# Edits to an antibody Fv modelled against ComEA

An arginine on a helix of competence protein ComEA, from Alphaproteobacteria, was the most distinctive residue of the site, a positive charge set among acidic side chains. The binder was an antibody Fv of 228 residues.

Target sequence, possibly a single domain: MTESRSVDVNTASADELDALPGPRGHGPEIVRYRDERGGFTDLRQLEEVPGLAGKVDGINAALTIGDR

Starting design: VH: QVQLVQSGAEVKKPGASVKVSCKAFGYTLTDGLMHWVRQAPGQGLEWVGWIDLGDGRTRYAQKFQGRVTMTRDTSISTAYMELSRLRSDDTAVYYCARIGGGSDVGILAYWGQGTMVTVSS VL: DIQMTQSPSSVSASVGDRVTIACQASQSVYSFLNWYQQRPGKAPQLLIYKASTLASGVPSRFSGSGSGTDFTLTINSLQPEDFATYYCQQSFLSPYTFGGGTKLEIK

Predicted complex (target, then binder):
Amino acid sequence: MTESRSVDVNTASADELDALPGPRGHGPEIVRYRDERGGFTDLRQLEEVPGLAGKVDGINAALTIGDR
Amino acid sequence: QVQLVQSGAEVKKPGASVKVSCKAFGYTLTDGLMHWVRQAPGQGLEWVGWIDLGDGRTRYAQKFQGRVTMTRDTSISTAYMELSRLRSDDTAVYYCARIGGGSDVGILAYWGQGTMVTVSS
Amino acid sequence: DIQMTQSPSSVSASVGDRVTIACQASQSVYSFLNWYQQRPGKAPQLLIYKASTLASGVPSRFSGSGSGTDFTLTINSLQPEDFATYYCQQSFLSPYTFGGGTKLEIK
Repeated sequence: MTESRSVDVNTASADELDALPGPRGHGPEIVRYRDERGGFTDLRQLEEVPGLAGKVDGINAALTIGDR
Repeated sequence: QVQLVQSGAEVKKPGASVKVSCKAFGYTLTDGLMHWVRQAPGQGLEWVGWIDLGDGRTRYAQKFQGRVTMTRDTSISTAYMELSRLRSDDTAVYYCARIGGGSDVGILAYWGQGTMVTVSS
Repeated sequence: DIQMTQSPSSVSASVGDRVTIACQASQSVYSFLNWYQQRPGKAPQLLIYKASTLASGVPSRFSGSGSGTDFTLTINSLQPEDFATYYCQQSFLSPYTFGGGTKLEIK
């Protein structure tokens, strides 16, 4: 595993998200929220995902939004 | 203690529109999702879509895109579903349904009593 | 769209029997699978959510199991009031599709 990888929160599968230490255990909920809301526009929206309130600061470094 | 009360039965001709209301009692209708589900006579349940009561965003099943419009008026705790260009196979009981308090979306803990919509020539 | 397949479409059983109803998703819905009971002429009622969690007020004779694509609703010691149609529903991805229903007839 490389520390330089970033995972796109808008395209990753639930299993890909669960492979990351931060969002581990929350991948399906992130994907469901993404579907419900039409995608993420700001990683702080992760605070609204069931089970992630108060945990986002530890997670967002591994995540990215969009086509970067 | 939580109740969803829907508007009364409707009889419509093909090509018309129908607007069904769903009024909440016993809790605040200011956030969370209101789902609409229909059931044709003798048939199973079919998800139509939802509206987010807080911001008005909607999501519709593909087969209803372009014919369904969901709205809400939070000042009177009421959600609406309007279905246009009706055809006979739109004959069904239409239910509003939701969970309380915005925990898990898609779980339908509270259901209205249903509104029969009959489309006939 | 995720297809939900229920089996059997109907079952006849006696009071006191154990009944199982199966639900299969066309792709993984993880644990986002719900069960509803609909008595004749009534709106559906939530029985089980998140595959195995009983809704408030639901008798303990109802249980749910499974994850991924294969799920089961079990009714132990069937009672006369359990005459109804049962639906599974996935709530992982919209549209939140239902199974075709299982009609339970009490002998």

Every structure and effect described here was computed by a predictive model, and none was measured. Numbering is sequential along each chain. Binder residues are marked VH or VL, and unmarked residues belong to the target.

At the start, that arginine, R32, formed a salt bridge with VH D104 and hydrogen bonds with the backbones of VH V105 and VL S91, while VL F32 and VL F92 lay against it. VL Y30 covered A14 and P28. VH R59 and VL S94 engaged D35, and VH W50 and VH R57 met E36.

## Candidate 1: VH G56V, VH V105P, VL S91I

Predicted affinity with VH G56V, VH V105P and VL S91I improved over the start, and this candidate became the working design. Proline has no amide hydrogen and restricts loop shape. At VH 105, in CDR-H3, it gave up the backbone hydrogen bond to R32 and the packing against E36. VH D104 lost its salt bridge with R32 but also escaped the like charge of E29, and VL Y96 gained a hydrogen bond to E36. VL I91 kept the backbone bond to R32, while VH 56 had no steady contact before or after. The loop may have settled more favorably, but no single edit could be credited.

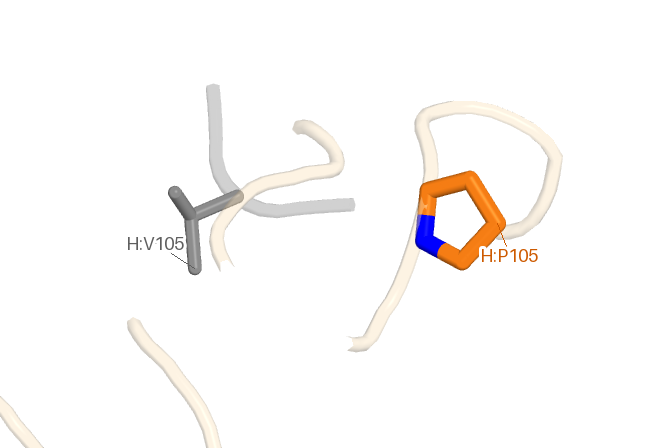
VH V105P, with the old binder laid onto the new pose, the old side chain gray and the new one orange; target residues, otherwise blue, were too distant to draw. Each close-up shows one of several predicted models, with close polar atoms joined by dashes; the text follows the consensus of the predictions, so the two can differ.

## Candidate 2: VH R59K, VH I99S, VH G102D

The variant carrying VH R59K, VH I99S and VH G102D gave a predicted affinity gain and became the working design. In CDR-H2, VH K59 preserved arginine's salt bridge and hydrogen bond with D35, so either cation suited this aspartate. VH 99 stayed clear of the target, and VH 102 lost a backbone hydrogen bond to E36. VH D104 regained its bridge with R32, again close to E29. That restored pair may have helped, although the edit responsible was not isolated.

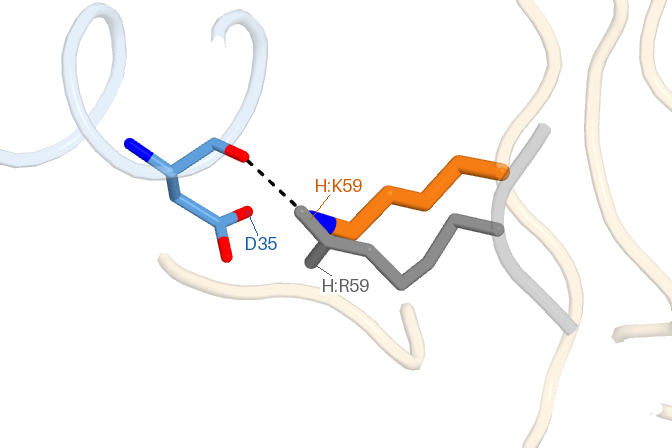
VH R59K beside target D35.

## Candidate 3: VH G100L, VH D102S, VL I91A

Modelled binding after VH G100L, VH D102S and VL I91A was sharply reduced, and the edits were not kept. Neither VH position touched the target steadily, and VL A91 retained the backbone bond to R32. However, VH D104 lost its salt bridge, VH S103 met P50, and VH P105 lay against R32 and E36. Replacing a flexible glycine with leucine may have reshaped CDR-H3.

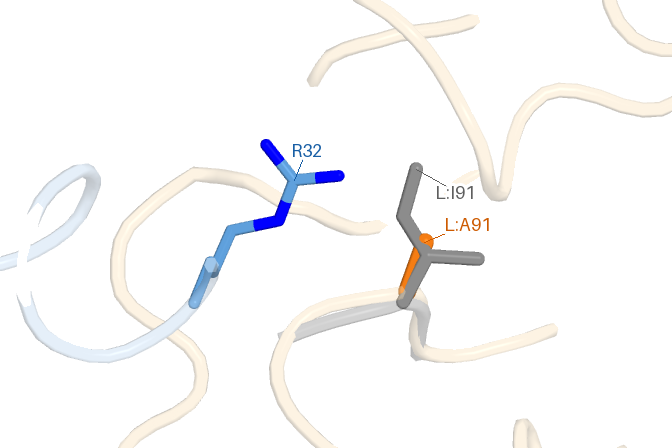
VL I91A beside target R32.

## Candidate 4: VH L29F, VH R57N, VH S99T

Predicted binding after VH L29F, VH R57N and VH S99T was worse than that of the working design, which was retained. VH R57 had hydrogen-bonded to the E36 backbone and rested against R37 despite their like charges. The shorter asparagine only grazed E36. Lost reach was a plausible cause, though the other edits, both out of contact, could have acted indirectly.

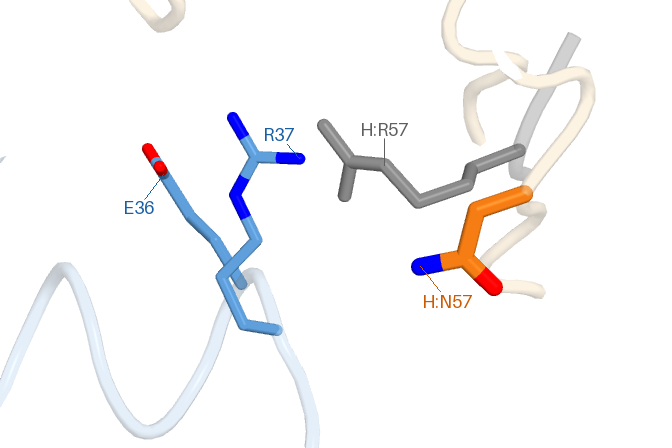
VH R57N with target E36 and R37.

## Candidate 5: VH R57W, VL F32R, VL Y96K

Computed affinity with VH R57W, VL F32R and VL Y96K declined steeply, and the candidate was set aside. The complex could not be placed reliably, leaving the new contacts unknown. VL F32, in CDR-L1, had covered P28, E29 and R32, and VL Y96 had brushed D35 and E36. Exchanging an aromatic ring for a cation beside R32 may have introduced repulsion, while tryptophan may have disrupted the contacts of VH R57.

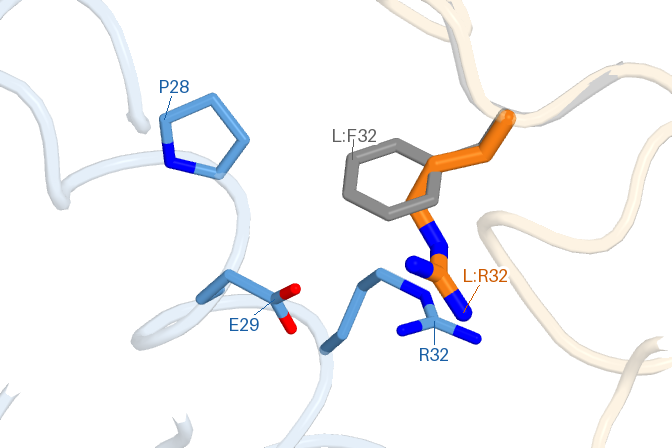
VL F32R laid onto the earlier pose, with target P28, E29 and R32.

## Candidate 6: VH D102G

The VH D102G variant showed predicted affinity parity, and the working design kept its aspartate. Neither residue contacted the target steadily. This isolated reversion suggested that the gain in candidate 2 owed more to VH R59K, VH I99S or both.

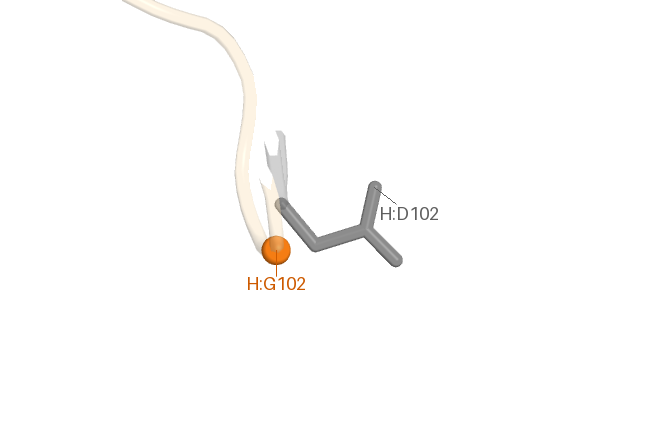
VH D102G, with no target residue near enough to draw.

## Candidate 7: VH D104Y, VL F32V, VL S94H

Binding after VH D104Y, VL F32V and VL S94H was predicted to be greatly reduced, and the edits were dropped. No dependable binding geometry emerged. The candidate lacked the carboxylate paired with R32, the ring over P28, E29 and R32, and the small hydroxyl bonded to D35. Any of these losses could have mattered.

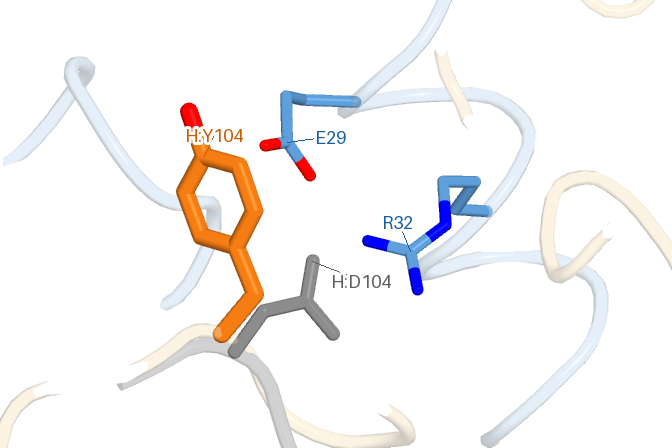
VH D104Y laid onto the earlier pose, with target E29 and R32.

## Candidate 8: VH K59R, VL I91T, VL F92D

Modelled binding after VH K59R, VL I91T and VL F92D was far worse than that of the working design, which stood. The placement of the Fv was uncertain. Arginine at VH 59 had already paired with D35, and VL 91 had bonded through its backbone. VL F92D was therefore the likeliest cause, since it put a charge where a CDR-L3 ring had covered P28, V31 and R32, a largely nonpolar patch.

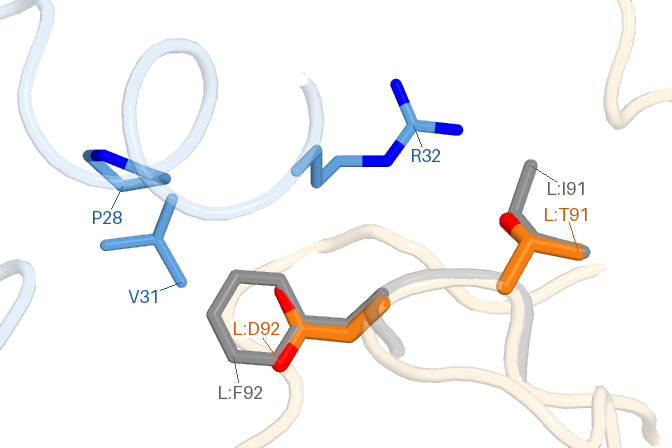
VL F92D and VL I91T laid onto the earlier pose, with target P28, V31 and R32.

## Candidate 9: VH R57N, VH K59R, VH G100L

Predicted affinity with VH R57N, VH K59R and VH G100L showed a large decline, and none was retained. VH R59 maintained the interactions with D35, but VH N57 lost hold of E36 and R37. VH L100 made no steady contact. Both VH R57N and VH G100L had appeared in earlier declines, consistent with costs from shorter reach and a stiffer loop.

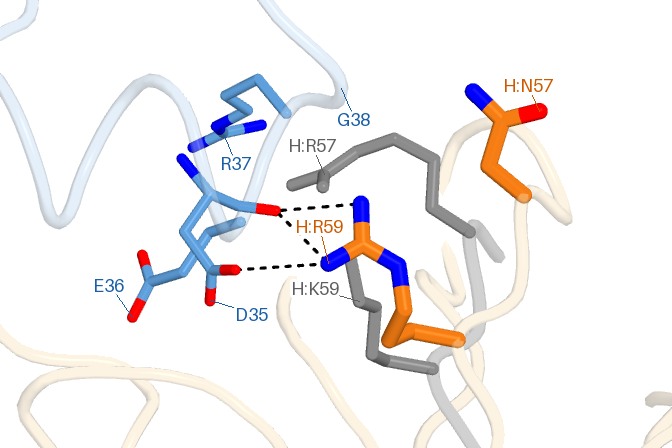
VH K59R and VH R57N with target D35, E36, R37 and G38.

## Candidate 10: VL Y30L

The VL Y30L variant gave a large predicted affinity loss and was not adopted. The CDR-L1 tyrosine had rested on A14 and P28 and hydrogen-bonded to D15. Leucine, lacking both ring and hydroxyl, instead met P50 in a different pose. This lone edit suggested that the tyrosine helped fix the orientation of the Fv.

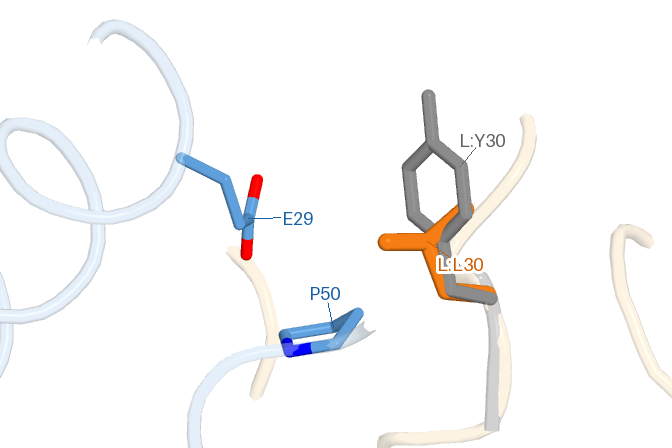
VL Y30L with target E29 and P50, the old binder laid onto the new pose.

## Candidate 11: VH R57Y, VH D104Q, VL I91Q

Computed binding after VH R57Y, VH D104Q and VL I91Q was much reduced, leaving the working design unchanged. The Fv shifted, with VH Y57 against P50 and G51, VH Q104 out of contact, and VL Q91 just reaching Y33 and R37. Their former bonds to E36 and R32 were gone, and the new contacts apparently did not compensate.

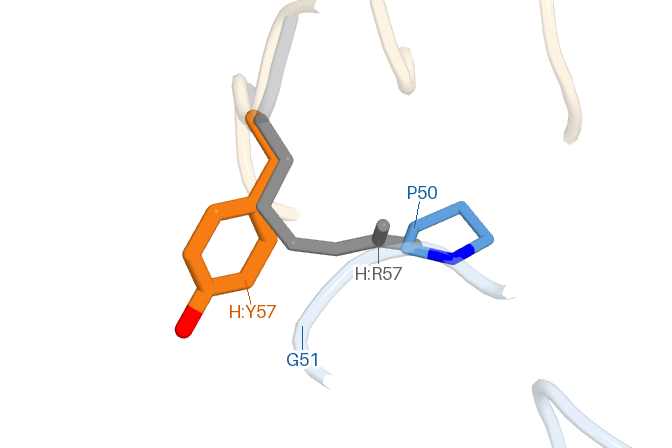
VH R57Y with target P50 and G51, the old binder laid onto the new pose.

## Candidate 12: VH D104G, VL F32Y, VL F92Y

Predicted binding after VH D104G, VL F32Y and VL F92Y was far worse than that of the working design, and the edits were discarded. Both tyrosines preserved the phenylalanine packing, and VL Y32 added a hydrogen bond to E29. VH G104 lost the salt bridge with R32. Because candidate 1 had improved while losing that bridge, the contacts did not fully explain the decline. A looser loop or the cost of burying hydroxyls may have contributed.

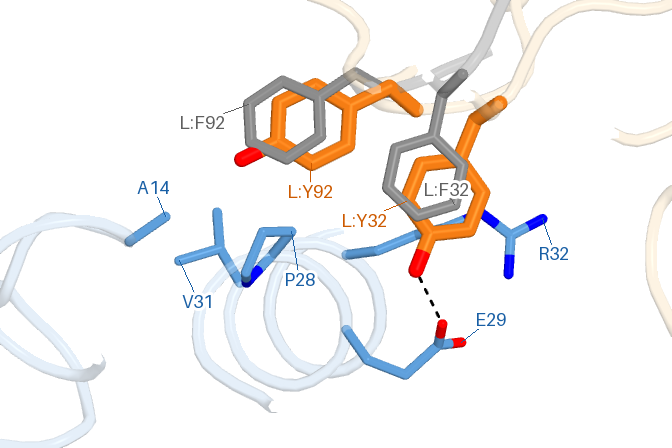
VL F92Y and VL F32Y with target A14, P28, E29, V31 and R32.

## Candidate 13: VL Y30R

Modelled affinity with VL Y30R declined sharply, so the tyrosine stayed. No trustworthy pose was obtained. Arginine could in principle pair with D15, but its flexible, charged chain was apparently no substitute for a ring over A14 and P28.

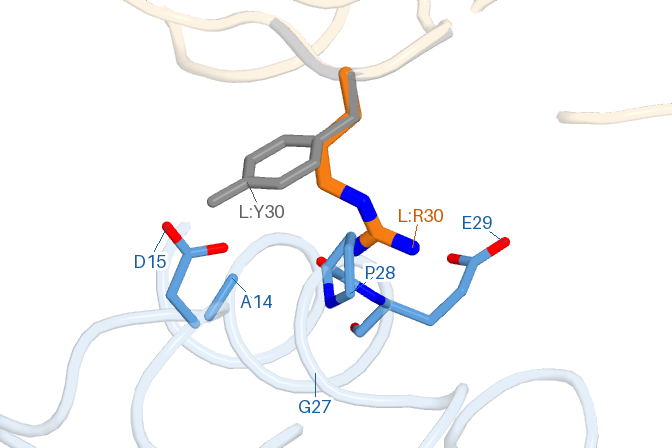
VL Y30R laid onto the earlier pose, with target A14, D15, G27, P28 and E29.

## Candidate 14: VH W50S, VL Y30L, VL F92M

The variant with VH W50S, VL Y30L and VL F92M gave a large predicted affinity loss and was set aside. Its position on the target was unresolved. The edits removed aromatic surfaces that had covered E36, A14, P28, V31 and R32. Since VL Y30L alone had been very costly, the other edits could not be judged.

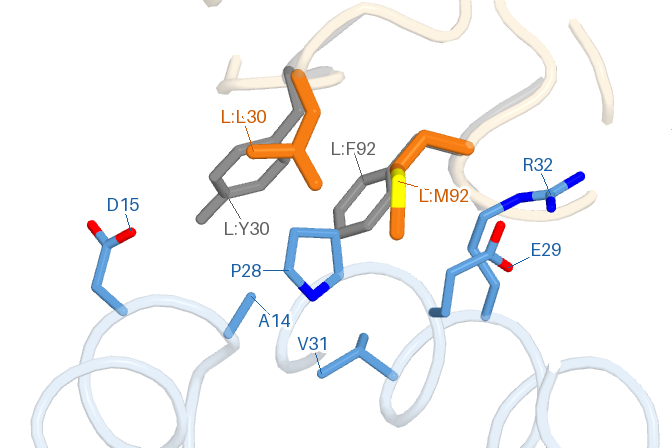
VL F92M and VL Y30L laid onto the earlier pose, with target A14, D15, P28, E29, V31 and R32.

## Candidate 15: VH P105K

Binding after VH P105K was predicted to improve, and the edit entered the working design. Proline had only skimmed E36, whereas the long, cationic lysine formed a salt bridge with it. VH D52 now lay near the like charge of E36, but the new pairing probably outweighed that repulsion.

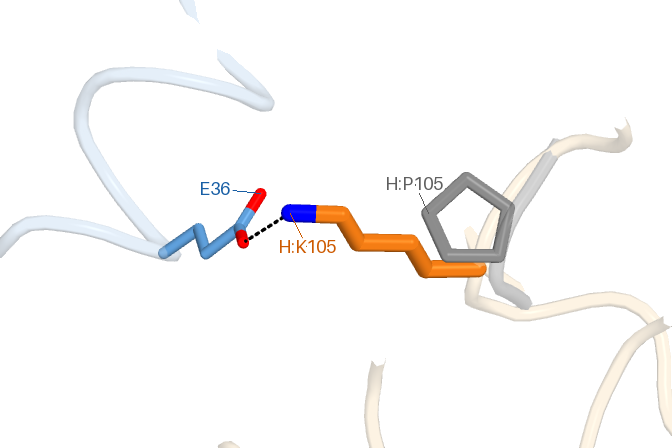
VH P105K beside target E36.

## Candidate 16: VH L33R, VH R57H, VL I91Q

Computed binding after VH L33R, VH R57H and VL I91Q was far worse than that of the working design, which was kept. The model gave no reliable arrangement. VH R57 had by then also formed a salt bridge with E36, which a shorter, mostly neutral histidine would struggle to replace. Arginine may have crowded VH 33, where leucine had lightly touched E36, and glutamine at VL 91 may have disturbed the backbone bond to R32.

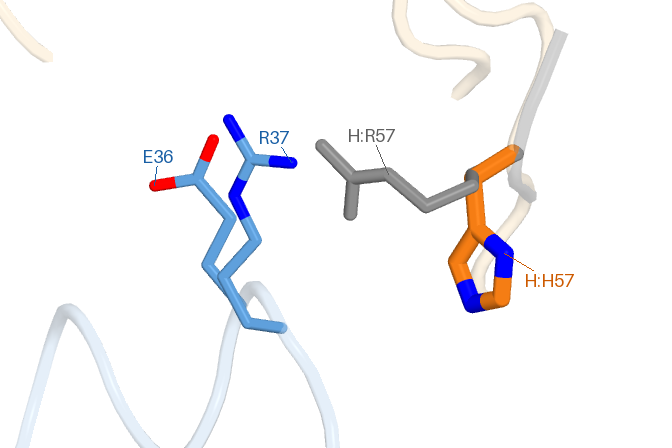
VH R57H laid onto the earlier pose, with target E36 and R37.

## Candidate 17: VL Y30D, VL F32L, VL L93F

Predicted affinity with VL Y30D, VL F32L and VL L93F declined greatly, and the edits were not carried forward. These positions left their contacts around P28, R32 and D35 for another surface. VL D30 bonded to T41 and R44 but lay near the like charge of D42. VL L32 grazed R37, T41 and Q45, and VL F93 lay against R44, E47 and E48. Losing the CDR-L1 rings probably released the original pose.

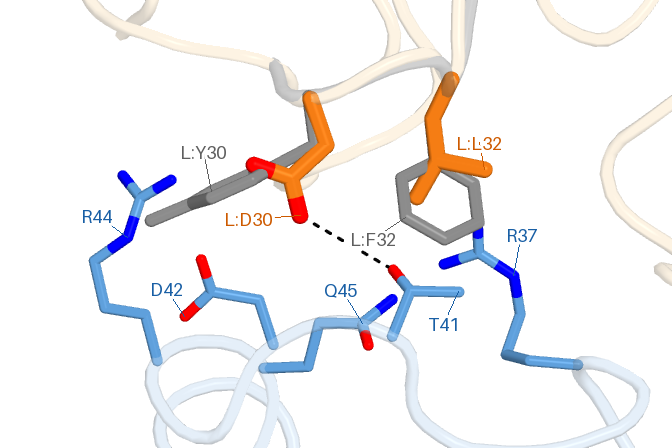
VL Y30D and VL F32L with target R37, T41, D42, R44 and Q45, the old binder laid onto the new pose.

## Final design

Candidate 15 was the best overall, with a confidently modelled interface and far better predicted binding than the start. It carried VH G56V, VH R59K, VH I99S, VH G102D, VH V105K (by way of proline) and VL S91I.

Final sequence: VH: QVQLVQSGAEVKKPGASVKVSCKAFGYTLTDGLMHWVRQAPGQGLEWVGWIDLGDVRTKYAQKFQGRVTMTRDTSISTAYMELSRLRSDDTAVYYCARSGGDSDKGILAYWGQGTMVTVSS VL: DIQMTQSPSSVSASVGDRVTIACQASQSVYSFLNWYQQRPGKAPQLLIYKASTLASGVPSRFSGSGSGTDFTLTINSLQPEDFATYYCQQIFLSPYTFGGGTKLEIK

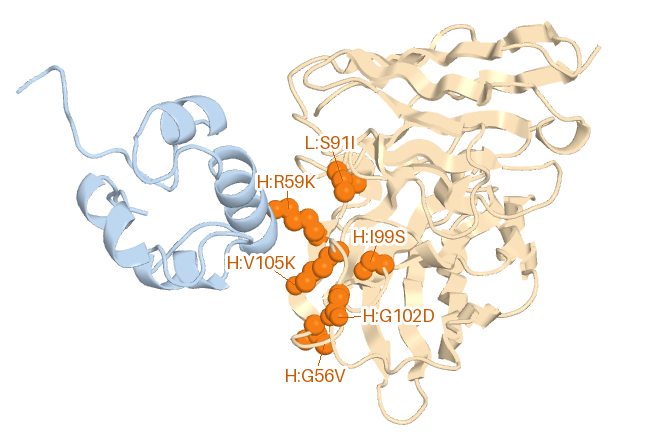
The final complex, with the target pale blue, the binder pale orange and side chains that differ from the start as orange spheres.

## What the predictions favored

The predictions favored aromatic packing at one end of the site. Tyrosine at VL 30 covered A14 and P28 and bonded to D15, while phenylalanines at VL 32 and VL 92 lay against P28 and R32. R32 also engaged an aspartate at VH 104 and the backbone of VL 91.

At the other end they favored long cations, with VH K59 at D35 and both VH R57 and VH K105 at E36. VL L93 and the hydroxyl of VL S94 also met D35, VH W50 covered E36, and VH D55 paired with R37. Among these positions, single edits supported only VL Y30 and VH K105, and the rest were inferred from contacts or combined edits.

The predictions disfavored replacing VL Y30, as well as combinations that removed the neighboring rings, replaced VH R57 or VH D104, or put leucine at VH 100.